# Side-chain edits in an antibody Fv modelled against TusA

The target is the sulfurtransferase TusA from Hyphomicrobiales.

Target sequence: MTDETALDLDLSGLKCPLPVLRTAKALRGLPEGARLRVSCTDPMAAIDIPNLVRETGDRLDATERDGPLLRFTIRRGGAGPDPAG

Starting Fv, numbered sequentially along each chain: VH: QVQLVQSGGEVKKPGASVKVSCKASGYTSEDDLISWVRQAPGQGLEWMGWITNLIDVRKYAQKVQGRVSMTIDTHTSTANMELRSLRSDDTAVYYCAKGDVWDYFDEKEDSDEVWGQGTTVTVSS VL: DVVMTQSPLSLPVTLGQPASISCRSSQSLLDGNTNDLLSWFQQRPGQSPRRLIYKASTRDSGVPDRFSGSGSGTDFTLKISRVEAEDVGVYYCMQELHLPYTFGGGTKVEIK

Computed backbone of the complex, before any changes:
């Protein structure tokens, strides 16, 4: 599958705007089709990270919440058809 | 060394708007963070907001939220701050400052922050 | 908003002597990476502010080593080991962890 490259980015404890900026930097370093999973505790990330993904043309595959923890799964764009759906 | 050159001082009436420009005279970077700080006469510094260059993220101080807009034009290396619905207590020197978004991460050990010369905005009836 | 309290408000110092400025934050400034997001600025008379210190103790590029920052959490100190004539001005601390970012009220350093 084209998503073998995966990176977990733990941004817990960081406050706006650091989570979205660090996410943006990480995405730029990933090859097409790679997956980035971002963990955050700042509630503003629920606005900032989806907006970022829309602007970069990447794909937000999942948003998860476990108490104060927010987790975003992002797929680096340009990878062709999404093999998982 | 980058220098920031700001637009000239302005006198405005209450209810008007002002736009202050801040032009970088050297290289700008995707990692730039442009902050705006003001200082009322005889007073301390007040943070107004910042805007990032890597992606278009803007955050404003609550006191000016709804009246302020900040932009960066990457083609001209110019940051702009517009403050609308001016009041007499908006009289201040307005500064722009350029820093690096990564200064506070362990990834970077040295940094240089540059400030513009200031723009005096006077709001009087 | 996080309140930043500086002391003293005015600090007359004899040339060549040390100076010490205190800054206290109403909330901890430690981020999730154990960095204290506290900066110190100098504003000489008639000039723009200049950042001296960031992350509580890291000097900005070109800042003389007579300036040092210390402290963690809520209590921070800026020291000038030997005050020079060019050090006259107002010094501000600023926290950069909690939006909106806030400055202390300033400390005016002057030569006696």
């Amino acid at each position: 599958m084209t998503d073998e490259t995966a990176l977990d980015l733990d941004l817990s404890g960081l406050k706006c705007p650091l989570p979205v900026l660090r996410t943006a930097k990480a995405l730029r370093g990933l090859p097409e089709g790679a997956r980035l999973r971002v963990s955050c505790t700042d509630p503003m990330a629920a606005i900032d990270i989806p907006n970022l993904v829309r602007e970069t043309g990447d794909r937000l595959d999942a948003t998860e919440r476990d108490g104060p923890l927010l987790r975003f799964t992002i797929r680096r764009g340009g990878a062709g058809p999404d093999p998982a759906g | 060394q980058v220098q920031l050159v700001q637009s000239g001082g302005e006198v405005k009436k209450p209810g008007a708007s002002v736009k202050v420009s801040c032009k970088a005279s050297g290289y700008t970077s995707e990692d730039d963070l442009i902050s705006w700080v003001r200082q009322a006469p005889g007073q301390g510094l007040e943070w107004m907001g910042w805007i990032t260059n890597l992606i278009d993220v803007r955050k404003y101080a609550q006191k000016v939220q709804g009246r302020v807009s900040m932009t960066i034009d990457t083609h001209t290396s110019t940051a702009n701050m517009e403050l609308r619905s001016l009041r007499s207590d908006d009289t201040a020197v307005y500064y722009c400052a350029k820093g690096d978004v990564w200064d506070y991460f362990d990834e970077k050990e040295d940094s240089d922050e540059v400030w513009g010369q200031g723009t005096t905005v006077t709001v009087s009836s | 908003d996080v309140v930043m309290t500086q002391s003293p408000l005015s600090l007359p110092v004899t040339l060549g002597q040390p100076a010490s400025i205190s800054c206290r934050s109403s909330q901890s400034l430690l981020d999730g990476n154990t960095n204290d997001l506290l900066s110190w600025f100098q504003q000489r008379p008639g000039q723009s502010p200049r950042r001296l210190i960031y992350k509580a103790s890291t000097r900005d590029s070109g800042v003389p080593d007579r300036f040092s920052g210390s402290g963690s959490g809520t209590d921070f100190t800026l020291k000038i080991s030997r005050v020079e004539a060019e050090d006259v001005g107002v010094y501000y601390c600023m926290q950069e962890l909690h939006l909106p970012y806030t400055f202390g009220g300033g400390t005016k350093v002057e030569i006696k």

All structures and binding effects described here are model predictions, and experiments might show something different.

## The light-chain loops and CDR-H3

The first variant, VL p.Gly32Asn, is less likely to bind than the starting design, by the model. This CDR-L1 glycine only grazes the target loop formed by Ser12, Gly13 and Leu14, and with asparagine no reliable pose emerges. There may be little room for a side chain here, or the loop may need a backbone shape that suits glycine.

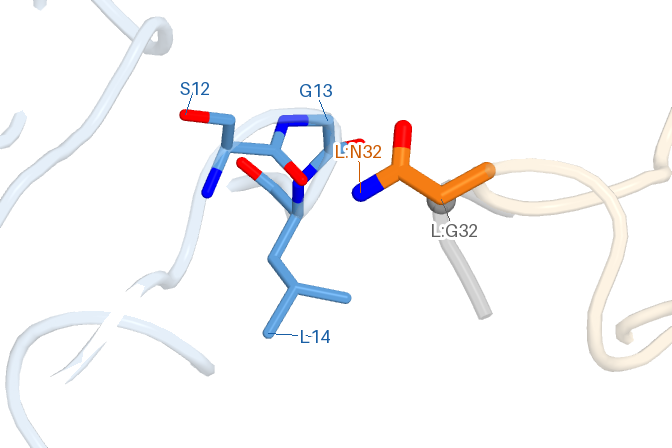
VL p.Gly32Asn, laid onto the earlier pose beside target Ser12, Gly13 and Leu14, with the old side chain in gray, the new one in orange and target residues in blue. Each close-up shows one of several predicted models, with close polar atoms joined by dashes; the text follows the consensus of the predictions, so the two can differ.

With VH p.Val101Tyr, the predicted likelihood of binding falls. Val101 in CDR-H3 rests against Leu21 on a target helix, a pairing of compact aliphatic groups. The tyrosine variant cannot be placed with confidence, so crowding by the larger ring is only a plausible explanation.

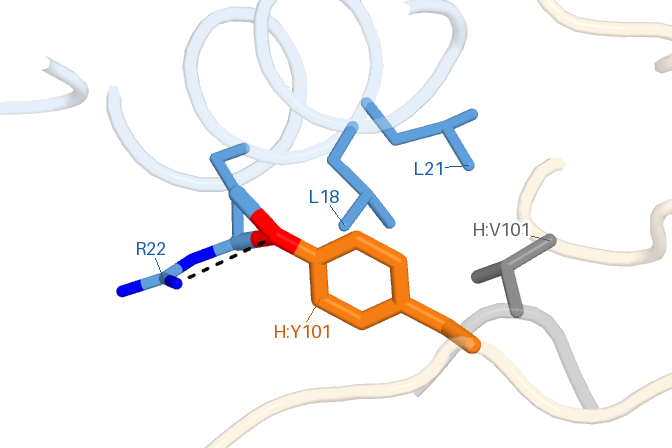
VH p.Val101Tyr with target Leu18, Leu21 and Arg22.

VL p.Leu97Tyr makes the Fv far more likely to bind, by the model, and becomes the current lead. Leu97 in CDR-L3 packs against target Lys15. Tyrosine keeps that contact and adds a hydrogen bond to the backbone of target Gly13, which a leucine side chain cannot offer. Elsewhere, VH Trp50 gains contact with target Cys16, VH Tyr104 with Leu18, and VL Asn33 with Leu14, suggesting that the new anchor helps seat both chains.

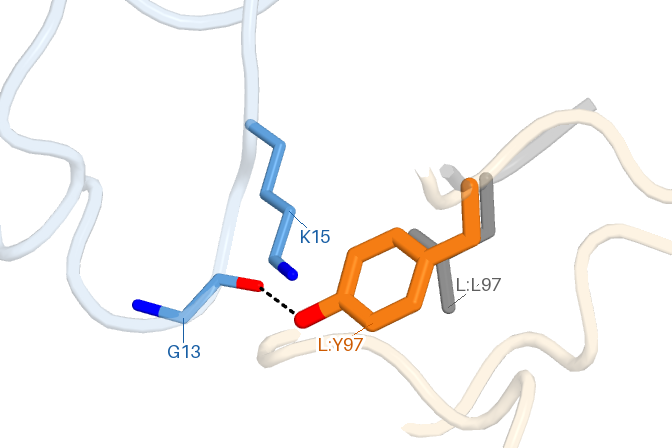
VL p.Leu97Tyr with target Gly13 and Lys15.

## The heavy chain and the target's helical surface

The model rates VH p.Thr52Ile as less likely to bind than the current lead. Thr52 in CDR-H2 lies against target Leu21, whereas isoleucine meets Pro17 instead. In CDR-H3, Trp102 loses its packing on target Arg22, and Glu107 its salt bridge to the same residue. The extra bulk may shift the heavy chain enough to disturb these contacts.

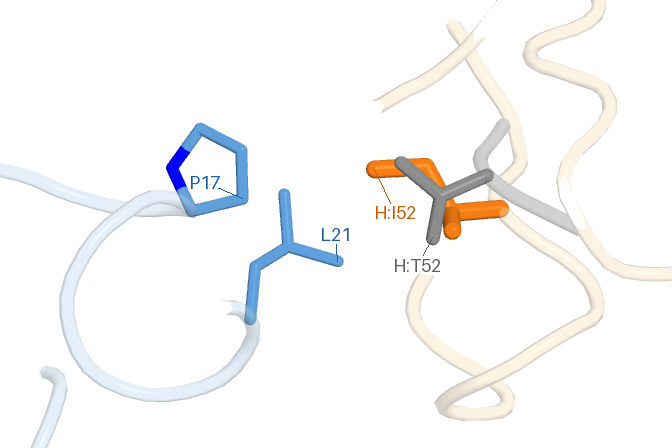
VH p.Thr52Ile with target Pro17 and Leu21.

VH p.Phe105Ile lowers the modelled chance of binding. Phe105 in CDR-H3 covers target Leu18 and Arg22, and isoleucine retains both while also reaching Leu21. The contacts alone do not explain the decline, although a flat ring may fit against leucine and arginine better than a branched chain does.

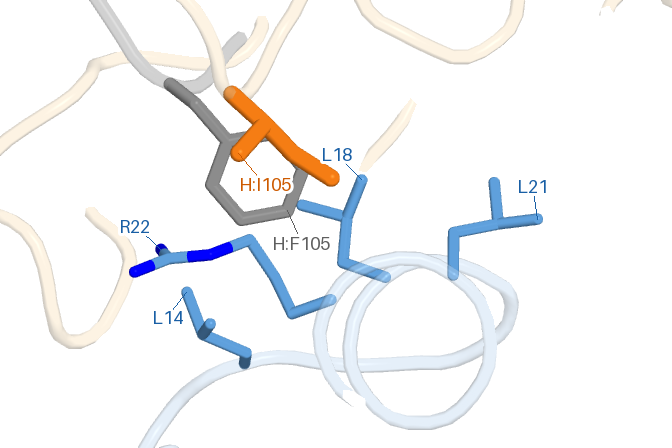
VH p.Phe105Ile with target Leu14, Leu18, Leu21 and Arg22.

After VH p.Lys59Glu, the Fv is much less likely to bind, by the model. Lys59 in CDR-H2 packs against target Cys16, and the glutamate variant has no dependable pose. Target Asp48 lies nearby, so reversing the charge could replace attraction with repulsion.

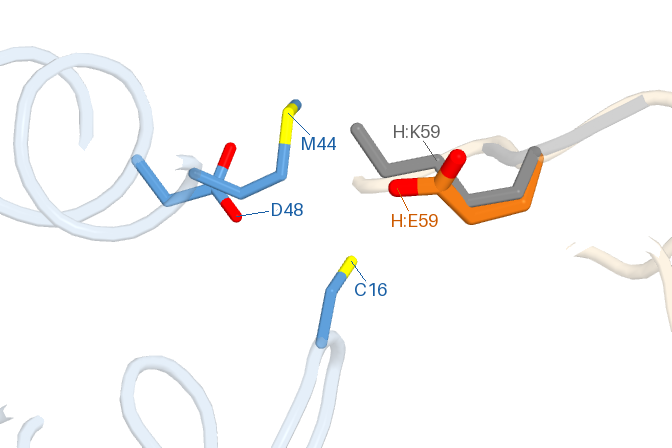
VH p.Lys59Glu, laid onto the earlier pose, with target Cys16, Met44 and Asp48.

Binding is predicted to be less likely with VH p.Ile55Gly. This CDR-H2 isoleucine fills a hydrophobic patch made of target Val20, Leu21, Ala24 and Leu52, while glycine merely brushes Ala24 and Leu52. VH Leu54 and Val57 pick up contacts with target Ala24 and Leu21, respectively, but VH Trp50 loses Cys16 and VH Trp102 loses Leu21. VH Asp56 also approaches the like-charged target Glu55. The neighbours apparently cannot make up for the missing side chain.

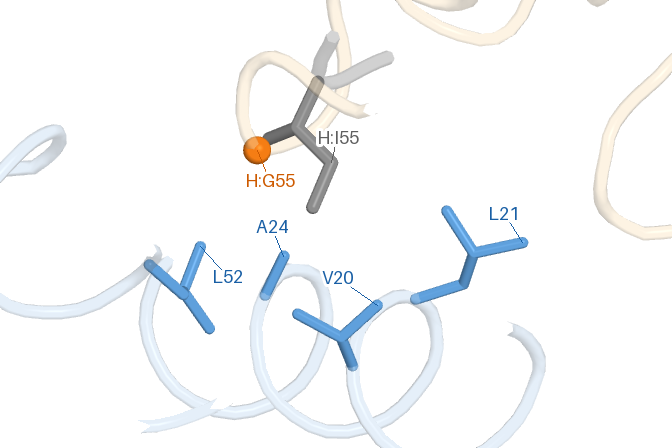
VH p.Ile55Gly with target Val20, Leu21, Ala24 and Leu52.

At the same position, VH p.Ile55Gln is far less likely to bind than the current lead, by the model. Glutamine still packs on target Ala24 and Leu52 but gives up Val20 and Leu21, while VH Lys59 gains target Met44. Placing a polar amide in this nonpolar patch probably costs more than leaving it unfilled, which would explain the steeper fall than with glycine.

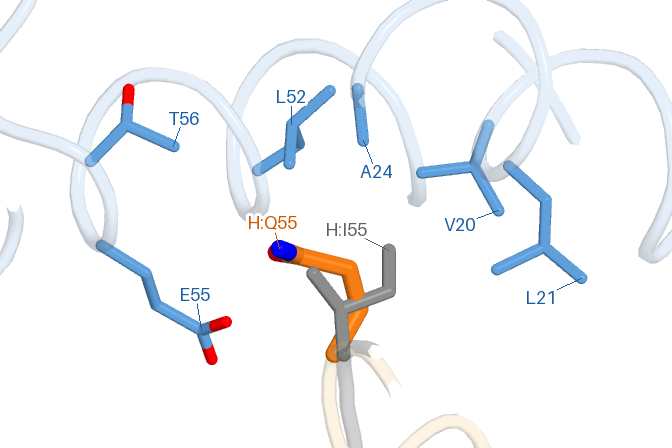
VH p.Ile55Gln with target Val20, Leu21, Ala24, Leu52, Glu55 and Thr56.

The model finds VH p.Trp50Met more likely to bind, and this variant, which retains VL Tyr97, becomes the current lead. Trp50 in CDR-H2 touches target Cys16 and Pro17, while methionine keeps only Pro17. No new contact accounts for the gain. A slimmer, flexible side chain may simply fit against the proline more easily than the rigid indole.

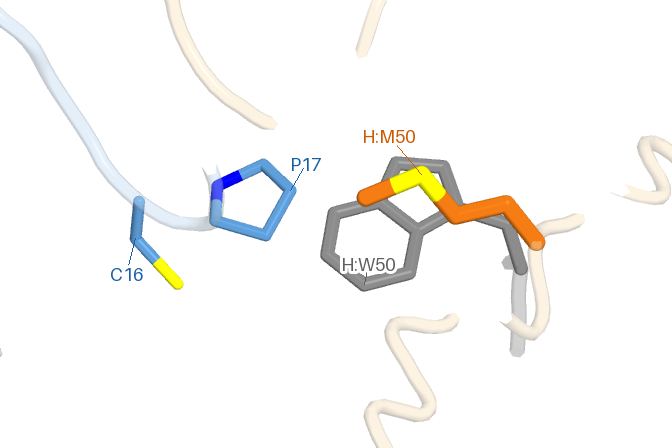
VH p.Trp50Met with target Cys16 and Pro17.

## CDR-L1 and the contacts around Pro17 and Leu18

VL p.Asn33Tyr leaves the Fv less likely to bind, by the model. Asn33 in CDR-L1 packs on target Leu14, and tyrosine adds contact with Leu11 and a hydrogen bond to the backbone of Asp10. However, the backbone hydrogen bond that VL Gly32 makes with target Gly13 in the current lead disappears, as does the packing of VH Leu54 on target Leu21. The longer reach seems to come at the expense of a better fit.

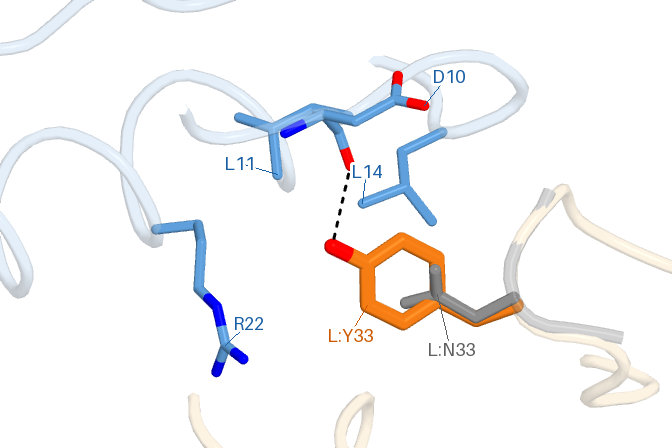
VL p.Asn33Tyr with target Asp10, Leu11, Leu14 and Arg22.

With VH p.Val57Met, the predicted likelihood of binding is essentially unchanged, and the edit is not kept. Val57 in CDR-H2 sits at the fringe of target Pro17 and Val20. Methionine packs against Pro17, but VH Ile55 loses target Ala24, so gain and loss may cancel.

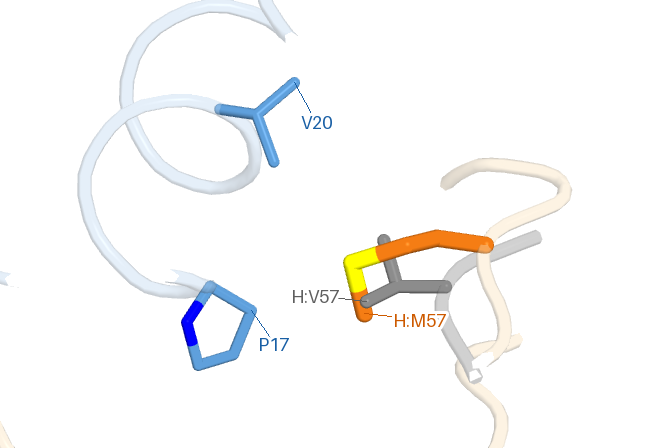
VH p.Val57Met with target Pro17 and Val20.

VH p.Phe105Asn sharply reduces the modelled chance of binding. Where phenylalanine covers target Leu18 and Arg22, asparagine makes only glancing contact with Arg22. The salt bridge from VH Glu107 to that arginine is lost, along with the hold of VH Leu54 on target Leu21 and of VL Gly32 on Gly13. New contacts from VH Leu54 to target Ala24 and from VL Tyr97 to Leu14 do not compensate. Taken with the isoleucine variant, this suggests that the site needs nonpolar bulk, preferably aromatic.

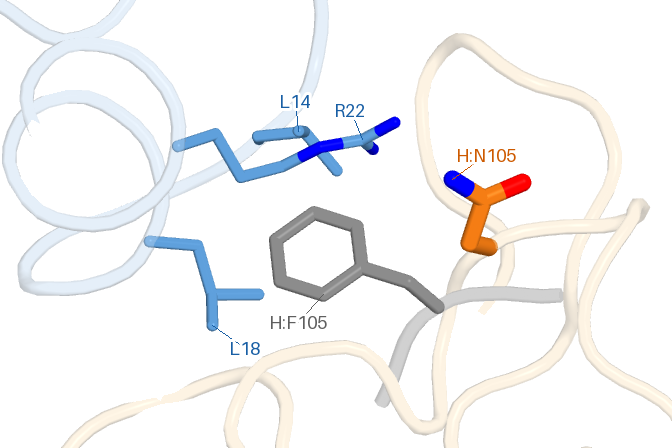
VH p.Phe105Asn with target Leu14, Leu18 and Arg22.

By the model, VL p.Leu37Ile is less likely to bind. Neither residue at this CDR-L1 position makes lasting contact with the target, yet VH Tyr104 loses its packing on target Leu18. The effect is presumably indirect, with leucine helping to support CDR-H3.

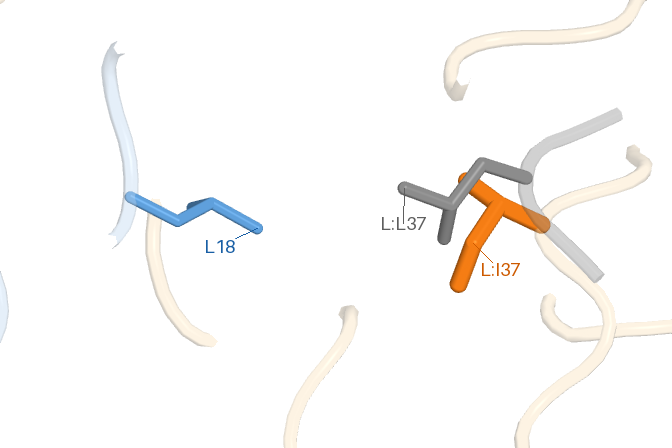
VL p.Leu37Ile with target Leu18.

For VL p.Gly32Leu, predicted binding is far less likely. Leucine packs on target Gly13 but forfeits the backbone-to-backbone hydrogen bond that glycine makes with it. VL Asp31 also loses target Leu14, and VH Tyr104 loses Leu18. The side chain probably holds the two loops apart.

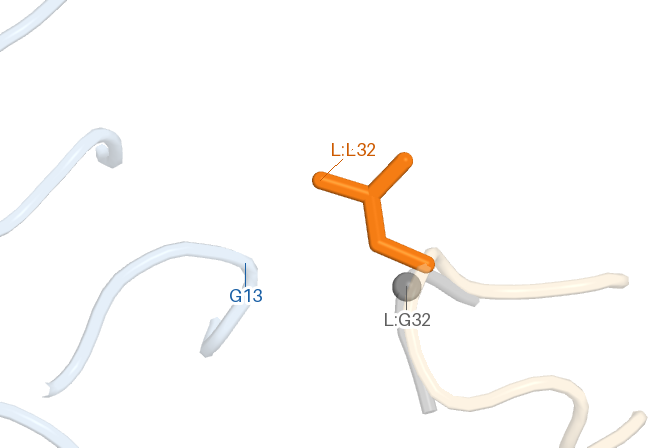
VL p.Gly32Leu with target Gly13, the old binder laid onto the new pose.

VL p.Gly32Thr is likewise much less likely to bind, by the model. Threonine packs on target Gly13 and hydrogen-bonds to the backbone of Ser12, and VH Leu54 gains target Ala24, but the backbone bond to Gly13 is again missing. Since asparagine, leucine and threonine all fare worse despite their different chemistry, the position appears to depend on glycine's small size or backbone freedom.

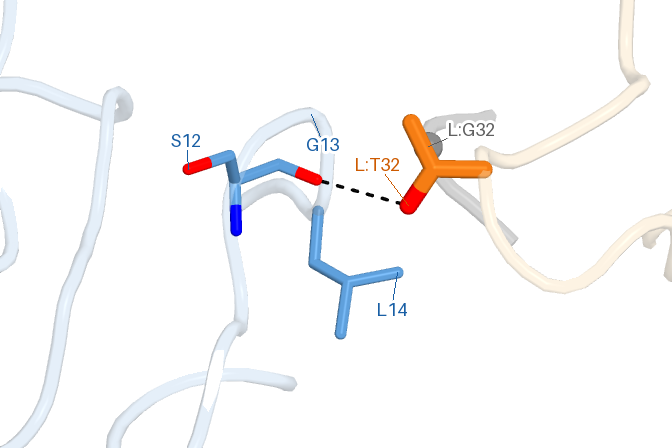
VL p.Gly32Thr with target Ser12, Gly13 and Leu14.

## CDR-H2 between Pro17 and Arg28

VH p.Leu54Phe is more likely to bind, by the model, and joins VH Met50 and VL Tyr97 in the current lead. Leu54 packs on target Leu21 and Arg28, and its backbone hydrogen-bonds to Arg28. Phenylalanine preserves these interactions and extends over Ala24 and Lys25. VH Glu107 gains a salt bridge to target Lys25, although VH Trp102 loses contact with Arg22. The broad ring seems well suited to a helical face that includes the aliphatic stems of lysine and arginine.

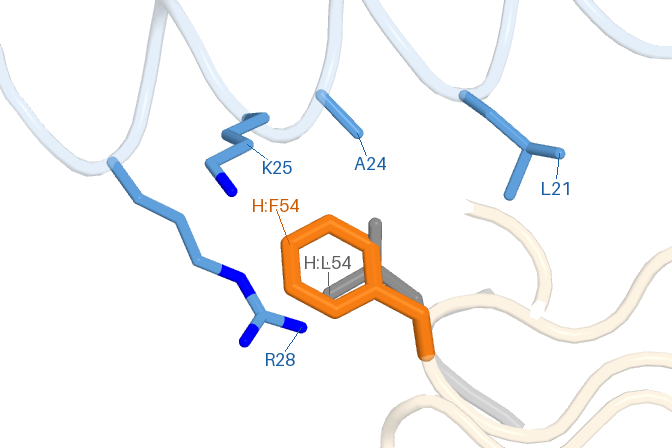
VH p.Leu54Phe with target Leu21, Ala24, Lys25 and Arg28.

The reversion VH p.Met50Trp makes predicted binding less likely. Both residues pack on target Pro17, so the contacts again offer no explanation. The preference for methionine nevertheless holds with either leucine or phenylalanine at VH position 54.

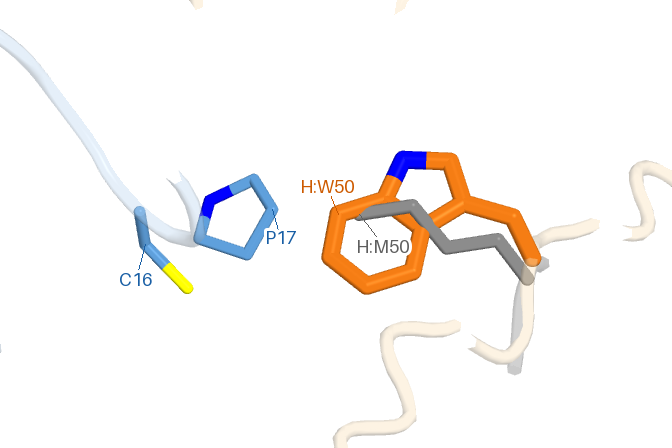
VH p.Met50Trp with target Cys16 and Pro17.

## The resulting interface

The best design overall carries VH p.Trp50Met/p.Leu54Phe and VL p.Leu97Tyr. By the model, it is far more likely to bind than the starting Fv, and its interface is predicted with moderate confidence.

Final sequence: VH: QVQLVQSGGEVKKPGASVKVSCKASGYTSEDDLISWVRQAPGQGLEWMGMITNFIDVRKYAQKVQGRVSMTIDTHTSTANMELRSLRSDDTAVYYCAKGDVWDYFDEKEDSDEVWGQGTTVTVSS VL: DVVMTQSPLSLPVTLGQPASISCRSSQSLLDGNTNDLLSWFQQRPGQSPRRLIYKASTRDSGVPDRFSGSGSGTDFTLKISRVEAEDVGVYYCMQEYHLPYTFGGGTKVEIK

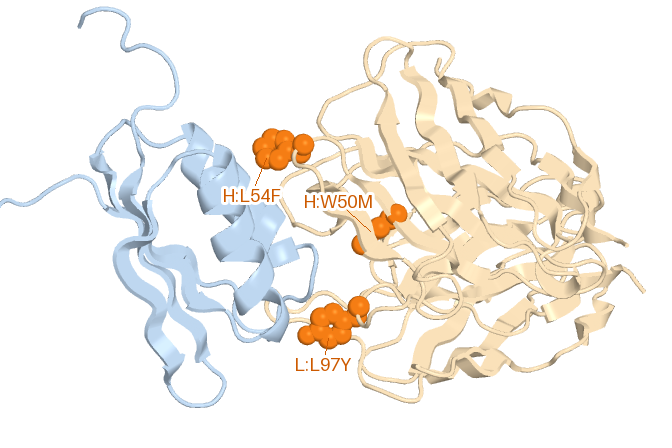
The whole final complex, with the target in pale blue, the binder in pale orange and the side chains that differ from the start as orange spheres.

On the target's helical surface, the predictions favor nonpolar side chains of well-matched shape. VH Ile55 fills the patch of target Val20, Leu21, Ala24 and Leu52, while the rings of VH Phe54 and Phe105 cover the regions around target Lys25 and Leu18, respectively. Compact residues suit VH positions 52 and 101 beside target Leu21, and methionine is preferred to tryptophan at VH position 50 against Pro17.

Complementary charges surround this core. VH Glu30 pairs with target Arg28 and VH Glu107 with Arg22 and Lys25, although neither glutamate is varied here. VH Lys59 forms a salt bridge with target Asp48. At the target's Gly13 loop, the predictions favor hydrogen bonds to the backbone, supplied by VL Tyr97 and by the main chain of VL Gly32.

They disfavor a side chain at VL position 32, polar amides at VH positions 55 and 105, and a negative charge at VH position 59. Even a conservative edit to a residue off the contact surface, such as VL Leu37, can be costly. Extra contacts, as with tyrosine at VL position 33, are no assurance of better predicted binding when they displace existing ones.